Designing a minibinder against an Actinomycetes ATPase

The chemical problem at this site was how to grip a surface that mixed exposed hydrophobic side chains with glycines and polar groups. Glycine leaves the backbone open to close approach but offers little to wrap around, and a polar group costs energy to bury unless it finds a partner. The target was an ATPase from Actinomycetes, possibly a single domain of it, and the binder was a helical protein of 91 residues.

Target sequence: MSTPASIPVISGTVTVDVPLEHAFKFFTESFGSWWPTVFHIGQVDMADGVIEPREGGRWFEKGVDGSECDWGRVIAWDPPNKIVLTWQINGMFAFDADPDHASEIEIRFAPEGPDQTKVDVEHRNIERLVQGQGVYDGINQGGGWQANLDAYAAALANK

Starting binder sequence: SLDEFLEKFAETIKEDREGVLEFYREMREKYKNNKDVRKVLEKLIKVAESFDSIEETKKKVKELIKDKEIKMLILLWIGFVIQYMEEKAAQ

Co-folded model of the target and the binder:
Amino acid sequence: MSTPASIPVISGTVTVDVPLEHAFKFFTESFGSWWPTVFHIGQVDMADGVIEPREGGRWFEKGVDGSECDWGRVIAWDPPNKIVLTWQINGMFAFDADPDHASEIEIRFAPEGPDQTKVDVEHRNIERLVQGQGVYDGINQGGGWQANLDAYAAALANK
Amino acid sequence: SLDEFLEKFAETIKEDREGVLEFYREMREKYKNNKDVRKVLEKLIKVAESFDSIEETKKKVKELIKDKEIKMLILLWIGFVIQYMEEKAAQ
């Protein structure tokens, strides 16, 4: 029995000029409004993205044709402080429903003042994905999740 | 490093160019209604079709990823084909 080599964590951080609860709600309830649509998995153009607001909920995209493409699940829901999602898109560019093959993305929200929130993202356990090295290499070499956090912050600042 | 990643992509094309092209062309058809993926796959198909050398291929990809809007998607689809071709060769 062998263990695969560990794959590093991919991290990102941003500080936004809104209160904690606003930062959490915008991230989750308005997910489709700020996510960069060029980065998506579905076979058609993306019309919306959804994070269902509960433990056990879906994280998925809606295509312009009404189709849905799952990205993962909500495995922890702790508003307004934390959400943990699985990322289940493997190195074959396919959703893998097996929870033993799920990587995890933790998003933490912490106040840095009454009108300022720090948002931290950590994508871990990428080695659990079938062919996870290809996923890590592609995401990490492309700048990781930081570009997506920057889009979130920019969208929030323009509201 | 990015240089090592791009070298592995170029080596993958060198070892089985037609396999890389078959993968990208199949995915282009599968994702024909995803304009961003289609655009990226069309660019990667051209890189593989025009393969001449490891260094020339790395240079072509480095030019492609100057476009920040498609950089991550380019690198994702490079990672996918490397992994796919490694799995195929291990059969």

Nothing here was measured: the complexes were predicted structures, and effects on binding were judged from computed assessments of their interfaces.

The site comprised two target loops, T37 to D45 and G91 to F93, and a largely helical stretch from Q131 to G144. The binder faced it mainly with helix 5, the end of helix 2 and the turn into helix 3. A script made each set of replacements on the incumbent, meaning the best design so far. All replacements were in the binder.

Design 1. N33G was predicted to be tolerated, and the starting design remained the incumbent. The loop asparagine had rested against target V44 and formed a backbone-to-backbone hydrogen bond with target D45. Glycine gave up the packing but kept the bond, which needs no side chain, suggesting that the asparagine side chain had contributed little.

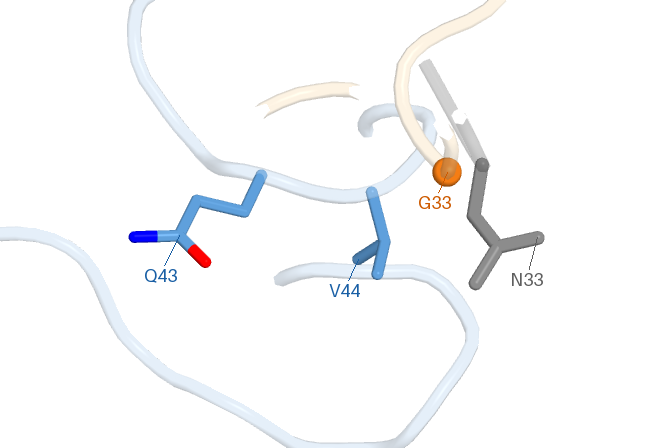
N33G near target Q43 and V44, with the old side chain in gray, the new residue in orange and target residues in blue. These views use one predicted model apiece and draw its polar contacts as dashes; the discussion ignores those that don't recur across predictions.

Design 2. Q83Y left predicted affinity about the same and was not kept. In helix 5, the glutamine had lain against target Q131, whereas the tyrosine lay against target Q133. Binder L76 also lost touch with target I139. The ring apparently traded one polar neighbor for another without net benefit.

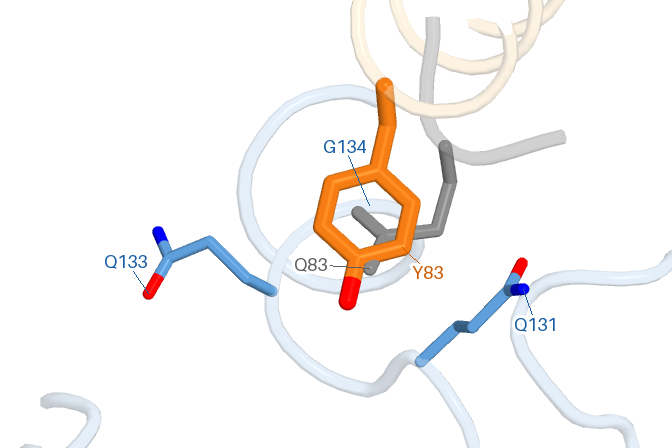
Q83Y with target Q131, Q133 and G134.

Design 3. L75Q was expected to reduce affinity and was discarded. The leucine, also in helix 5, had packed against target Q141. The variant could not be placed reliably on the target, so its contacts were unknown. A plausible inference was that this spot favored a nonpolar side chain over an amide that is costly to strip of water.

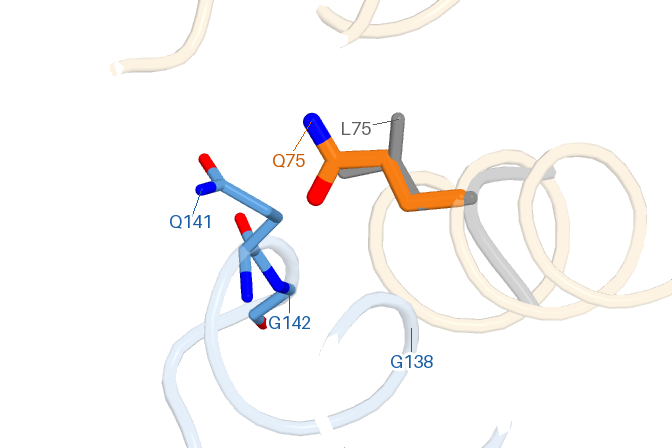
L75Q with target G138, Q141 and G142.

Design 4. L2K performed on a par with the incumbent in silico and was not adopted. Leucine and lysine alike only grazed target Q141 from the start of helix 1. The position probably lay far enough toward the rim for a charge to stay solvated.

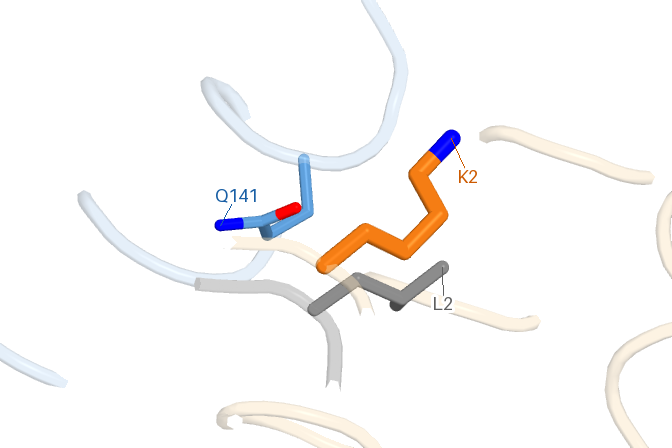
L2K beside target Q141.

Design 5. With L2F, F5L, Y31I and L73F together, the binder was predicted to bind more weakly, and the incumbent stood. Binder F5 had covered target D137 and Q141, and binder Y31 had lain against target G42, Q43 and F93. Binder L2 and L73 had merely brushed target Q141 and V38, respectively. No trustworthy binding arrangement emerged for the variant, so the loss could not be traced to any one replacement.

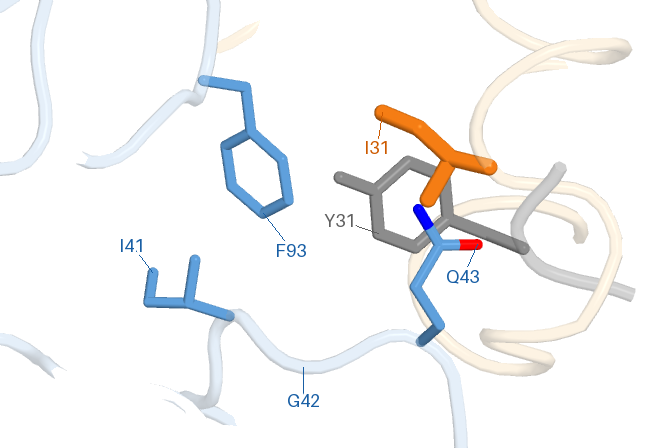
Y31I with target I41, G42, Q43 and F93.

Design 6. Y84V was predicted to be neutral and was left behind. This helix 5 tyrosine had made no consistent contact with the target, and the valine just skimmed target Q131. At this stage there was seemingly little interaction to lose by removing the ring.

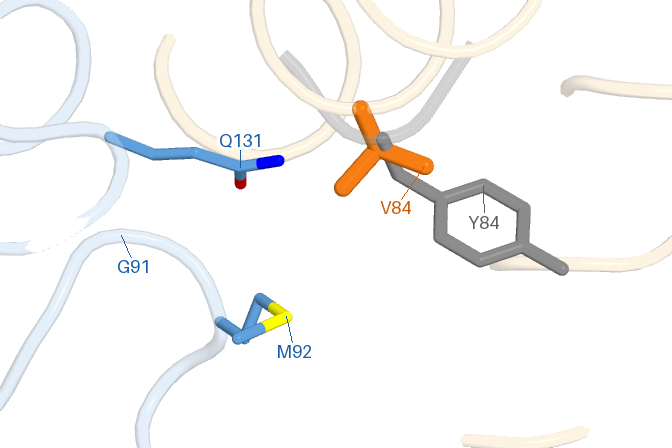
Y84V near target G91, M92 and Q131.

Design 7. No real change in affinity was expected from E87R, so the incumbent stayed. Near the end of helix 5, a hydrogen bond from the glutamate to target Q131 gave way to packing by the arginine, while binder K71 picked up target G142. Tolerance of a charge reversal made sense beside a neutral glutamine, and implied that the hydrogen bond was replaceable.

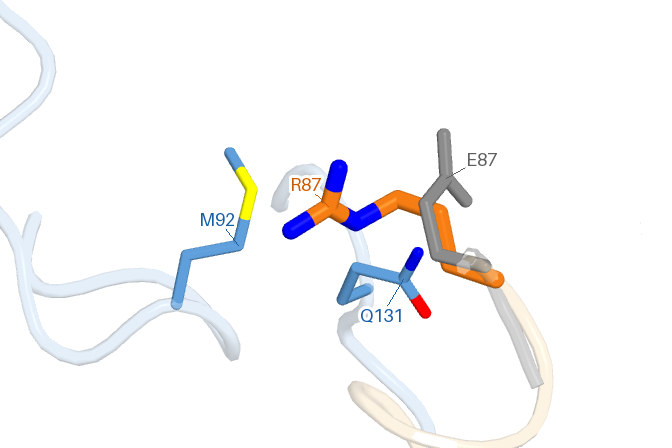
E87R near target M92 and Q131.

Design 8. Y31H was expected to enhance affinity greatly, and this design became the incumbent. At the end of helix 2, the tyrosine had spread across target G42, Q43 and F93, while the histidine packed only on F93. Binder F23 and M27 now both reached target M92. Binder K30 released target Q43, and binder N33 moved onto it, giving up target V44 and the backbone bond to D45. The smaller ring may have let helix 2 settle against the exposed methionine while preserving an aromatic contact with the phenylalanine.

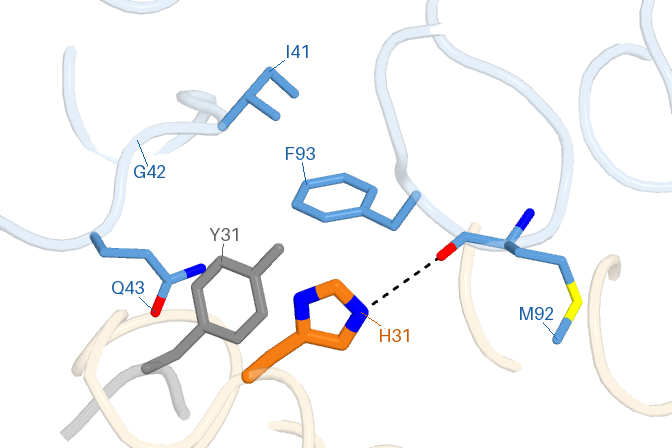
Y31H with target G42, Q43, M92 and F93.

Design 9. The combination of F5Y, F23Y, H31Y and L75M underperformed in silico and was dropped. Binder Y5 kept target D137 and Q141, and binder M75 extended from target Q141 to G138 and G142. With tyrosine back at 31, however, the earlier contacts of binder K30 and N33 returned, and neither Y23 nor M27 held target M92. This fitted the idea that histidine helped seat helix 2, although the new hydroxyl at 23 or the other replacements could have shared responsibility.

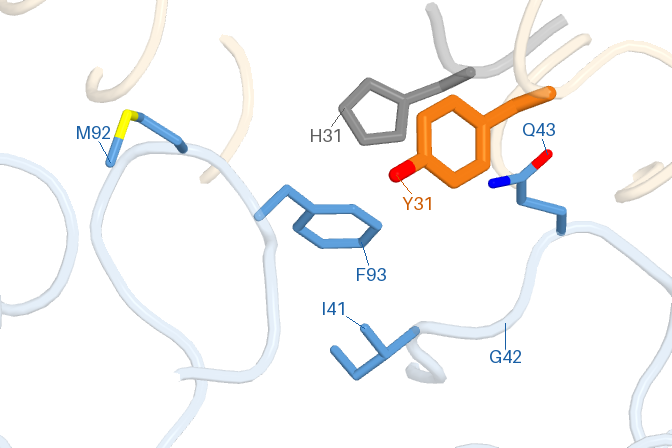
H31Y with target G42, Q43, M92 and F93.

Design 10. L2Q, M27W, V37A and Q83L were jointly predicted to be highly damaging, and none was retained. In the incumbent, binder Q83 had hydrogen-bonded to target Q131 and to the backbone of Q133 and G134. Leucine could still pack there but could not supply those bonds. Binder W27 contacted target F93 instead of M92, which binder F23 also lost. Shortening V37 in helix 3 removed its contact with target F93, and position 2 lost a backbone bond to target Q141. Any of these changes might have mattered.

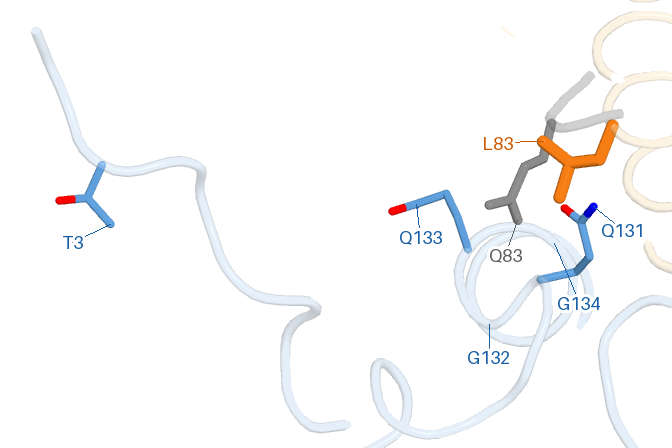
Q83L with target Q131, G132, Q133 and G134.

Design 11. Much weaker binding was predicted for F5Y, N34I, L73M and F80T, leaving the incumbent in place. Binder N34 had hydrogen-bonded from its loop to the backbone of target H40 and G42, whereas isoleucine only packed against G42 and Q43. Binder F80 had spanned target G91, F93, G134 and V135, of which the small, polar threonine reached just G91. Binder M73 kept target F93 but lost V38, and Y5 retained the old contacts. Lost backbone bonding and thinner hydrophobic cover were both plausible causes, though neither was isolated.

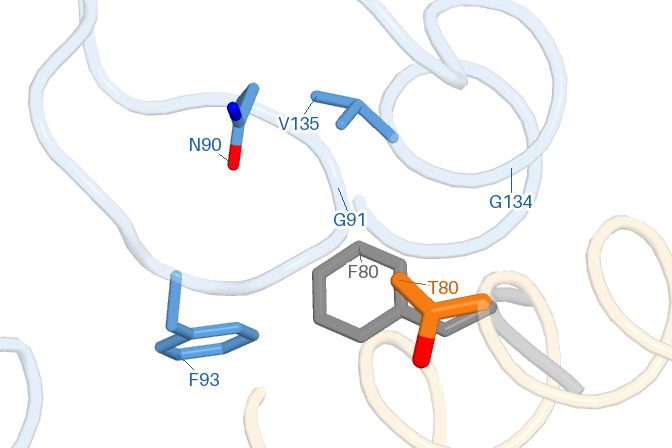
F80T with target G91, F93, G134 and V135.

Design 12. A design carrying E69D, L73I, L76K and E87D underperformed by a wide margin in silico and was set aside. Previously, binder L76 had packed against target F39 and G138, and binder L73 against target V38 and F93. Binder E69 had grazed target V38, and E87 had bonded to target Q131. The modelling did not settle on a dependable complex. Placing lysine's charge on a nonpolar patch was a reasonable suspect, but the other replacements could not be cleared.

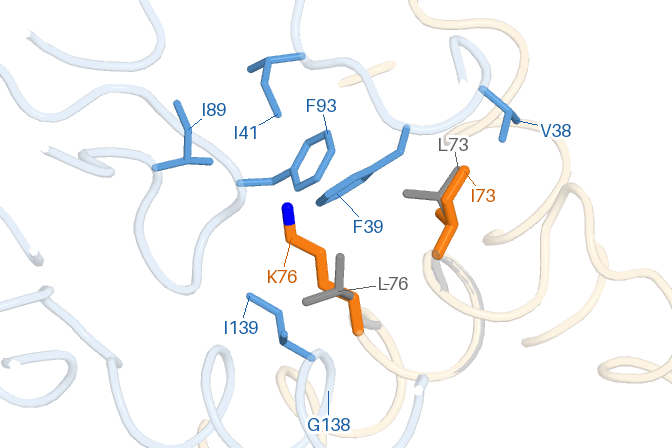
L76K and L73I, laid onto the earlier design's pose, with target V38, F39, F93, G138 and I139.

Design 13. L75M on its own was predicted to be advantageous, and it joined Y31H in the incumbent. Where leucine had touched only target Q141, methionine lay along G138, Q141 and G142, and binder K71 also gained G142. A flexible, unbranched, nonpolar chain seemed well suited to the shallow surface left by the glycines. Glutamine has similar reach but had fared poorly in design 3, so length alone was unlikely to be the reason. In design 9, the accompanying replacements had apparently masked the benefit.

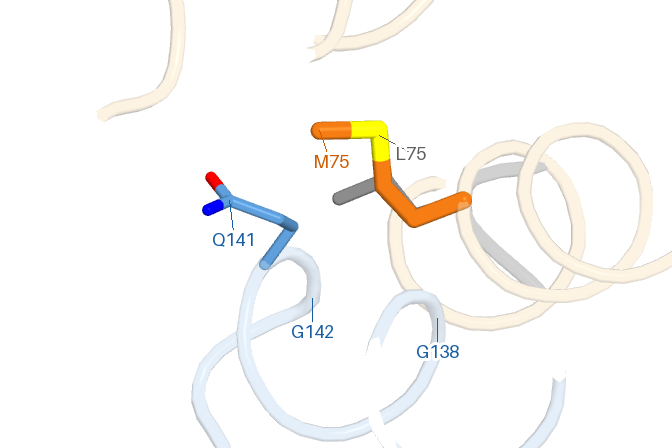
L75M with target G138, Q141 and G142.

Design 14. L76F was expected to reduce affinity sharply and was not carried forward. The phenylalanine kept the leucine's contacts with target F39 and G138 and added V135 and I139. Elsewhere, binder L73 gained target F39, but binder M72 lost target I139, N33 lost target Q43, and L2 lost its backbone bond to target Q141. The contacts alone did not explain so large a drop. The rigid ring may have been too bulky here, disturbing how its neighbors fitted.

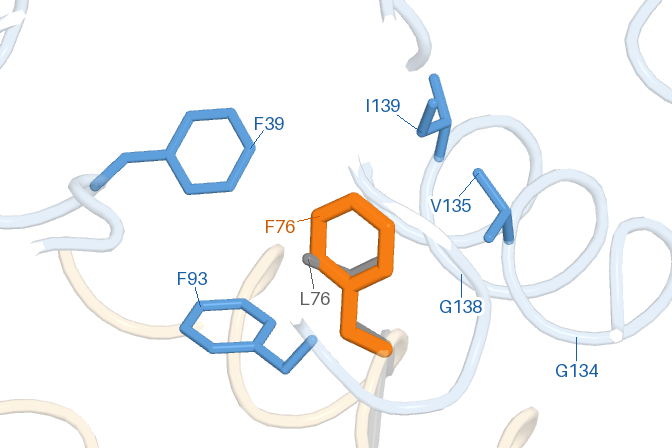
L76F with target F39, V135, G138 and I139.

Design 15. With R17Q, N33G, D36Y and F80L, the binder was predicted to bind more tightly, and all four entered the incumbent. In helix 3, binder D36 had touched only target V38, while tyrosine packed against T37, V38 and H40 and hydrogen-bonded to T37. Binder L80 kept target G91, G134 and V135 but left F93, which binder L76 now contacted. Binder G33 made only glancing contacts, and position 17 had no steady partner before or after. The tyrosine's broader coverage was an attractive explanation, but no variant tested it alone.

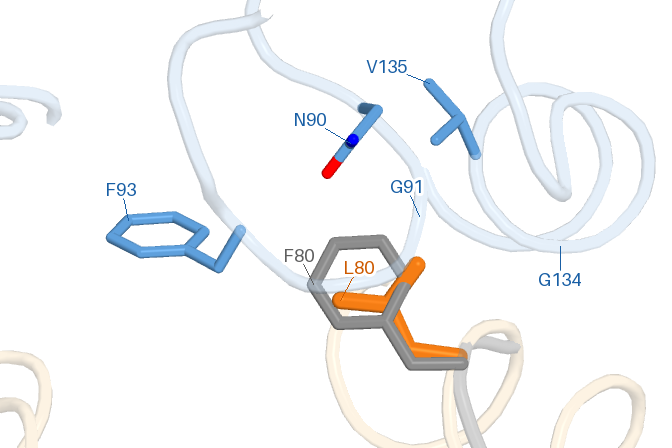
F80L with target G91, F93, G134 and V135.

Design 16. L2T, N34L, I70Q and W77V together were predicted to be damaging, so the incumbent was unchanged. Binder N34 had hydrogen-bonded to the target H40 side chain and the backbone of H40 and G42. Leucine exchanged those bonds for packing against target I41 and F93. Binder V77 still touched target F93, T2 gained a bond to target Q141, and Q70 lost a faint contact with target V38. Binder F23 also let go of target M92. As in design 11, a hydrophobic residue at 34 accompanied a loss, which suggested a need for the amide without proving it.

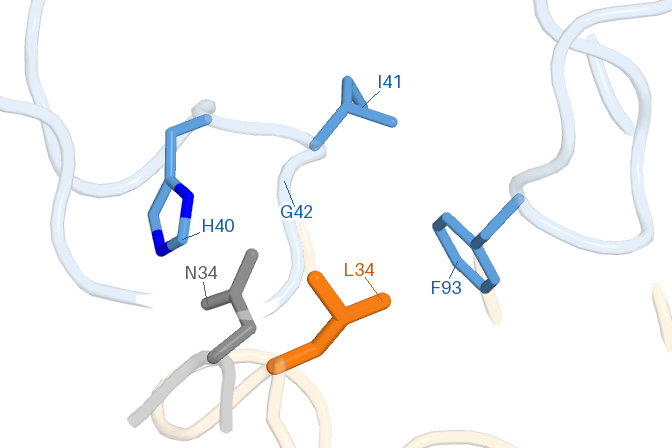
N34L with target H40, I41, G42 and F93.

The best design overall was design 15, carrying R17Q, Y31H, N33G, D36Y, L75M and F80L. It far outperformed the starting binder in silico, and its interface was predicted with confidence.

Final binder sequence: SLDEFLEKFAETIKEDQEGVLEFYREMREKHKGNKYVRKVLEKLIKVAESFDSIEETKKKVKELIKDKEIKMLIMLWIGLVIQYMEEKAAQ

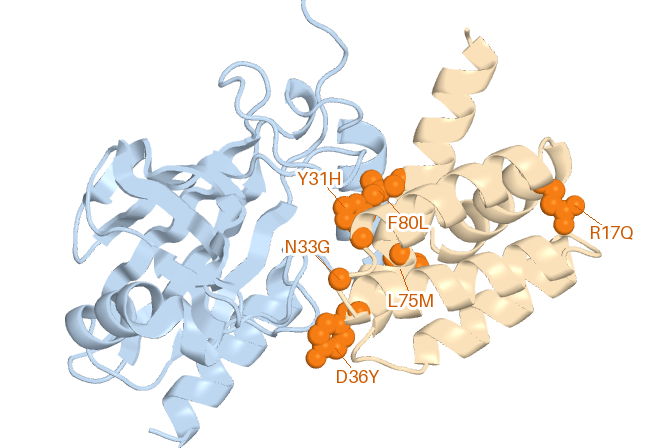
The final complex, with the target in pale blue, the binder in pale orange and side chains that differ from the start as orange spheres.

The predictions favored a binder that covered the target's hydrophobic residues with carefully sized side chains. Target F93 was surrounded by binder H31, V37, L76 and W77, and target M92 by binder F23 and Y84. Along the target's glycine-rich stretch lay binder F5, M72, M75 and L80. Single replacements gave the firmest guidance: histidine over tyrosine at 31, methionine over leucine at 75, and leucine over phenylalanine at 76.

Around that patch, the models favored polar groups with partners, although this evidence came from contacts and combined replacements. Binder N34 bonded to target H40 and G42, Q83 to the backbone of target Q133 and G134, and Y36 to target T37, while binder K35 formed a salt bridge with target D45. Binder positions 2, 33, 84 and 87 tolerated the single replacements tried early on, as did 83 before its backbone bonds appeared. The predictions argued against glutamine at 75 and a bulky ring at 76 and, less conclusively, against a charge at 76, a small polar residue at 80, or a hydrophobic residue in place of the asparagine at 34.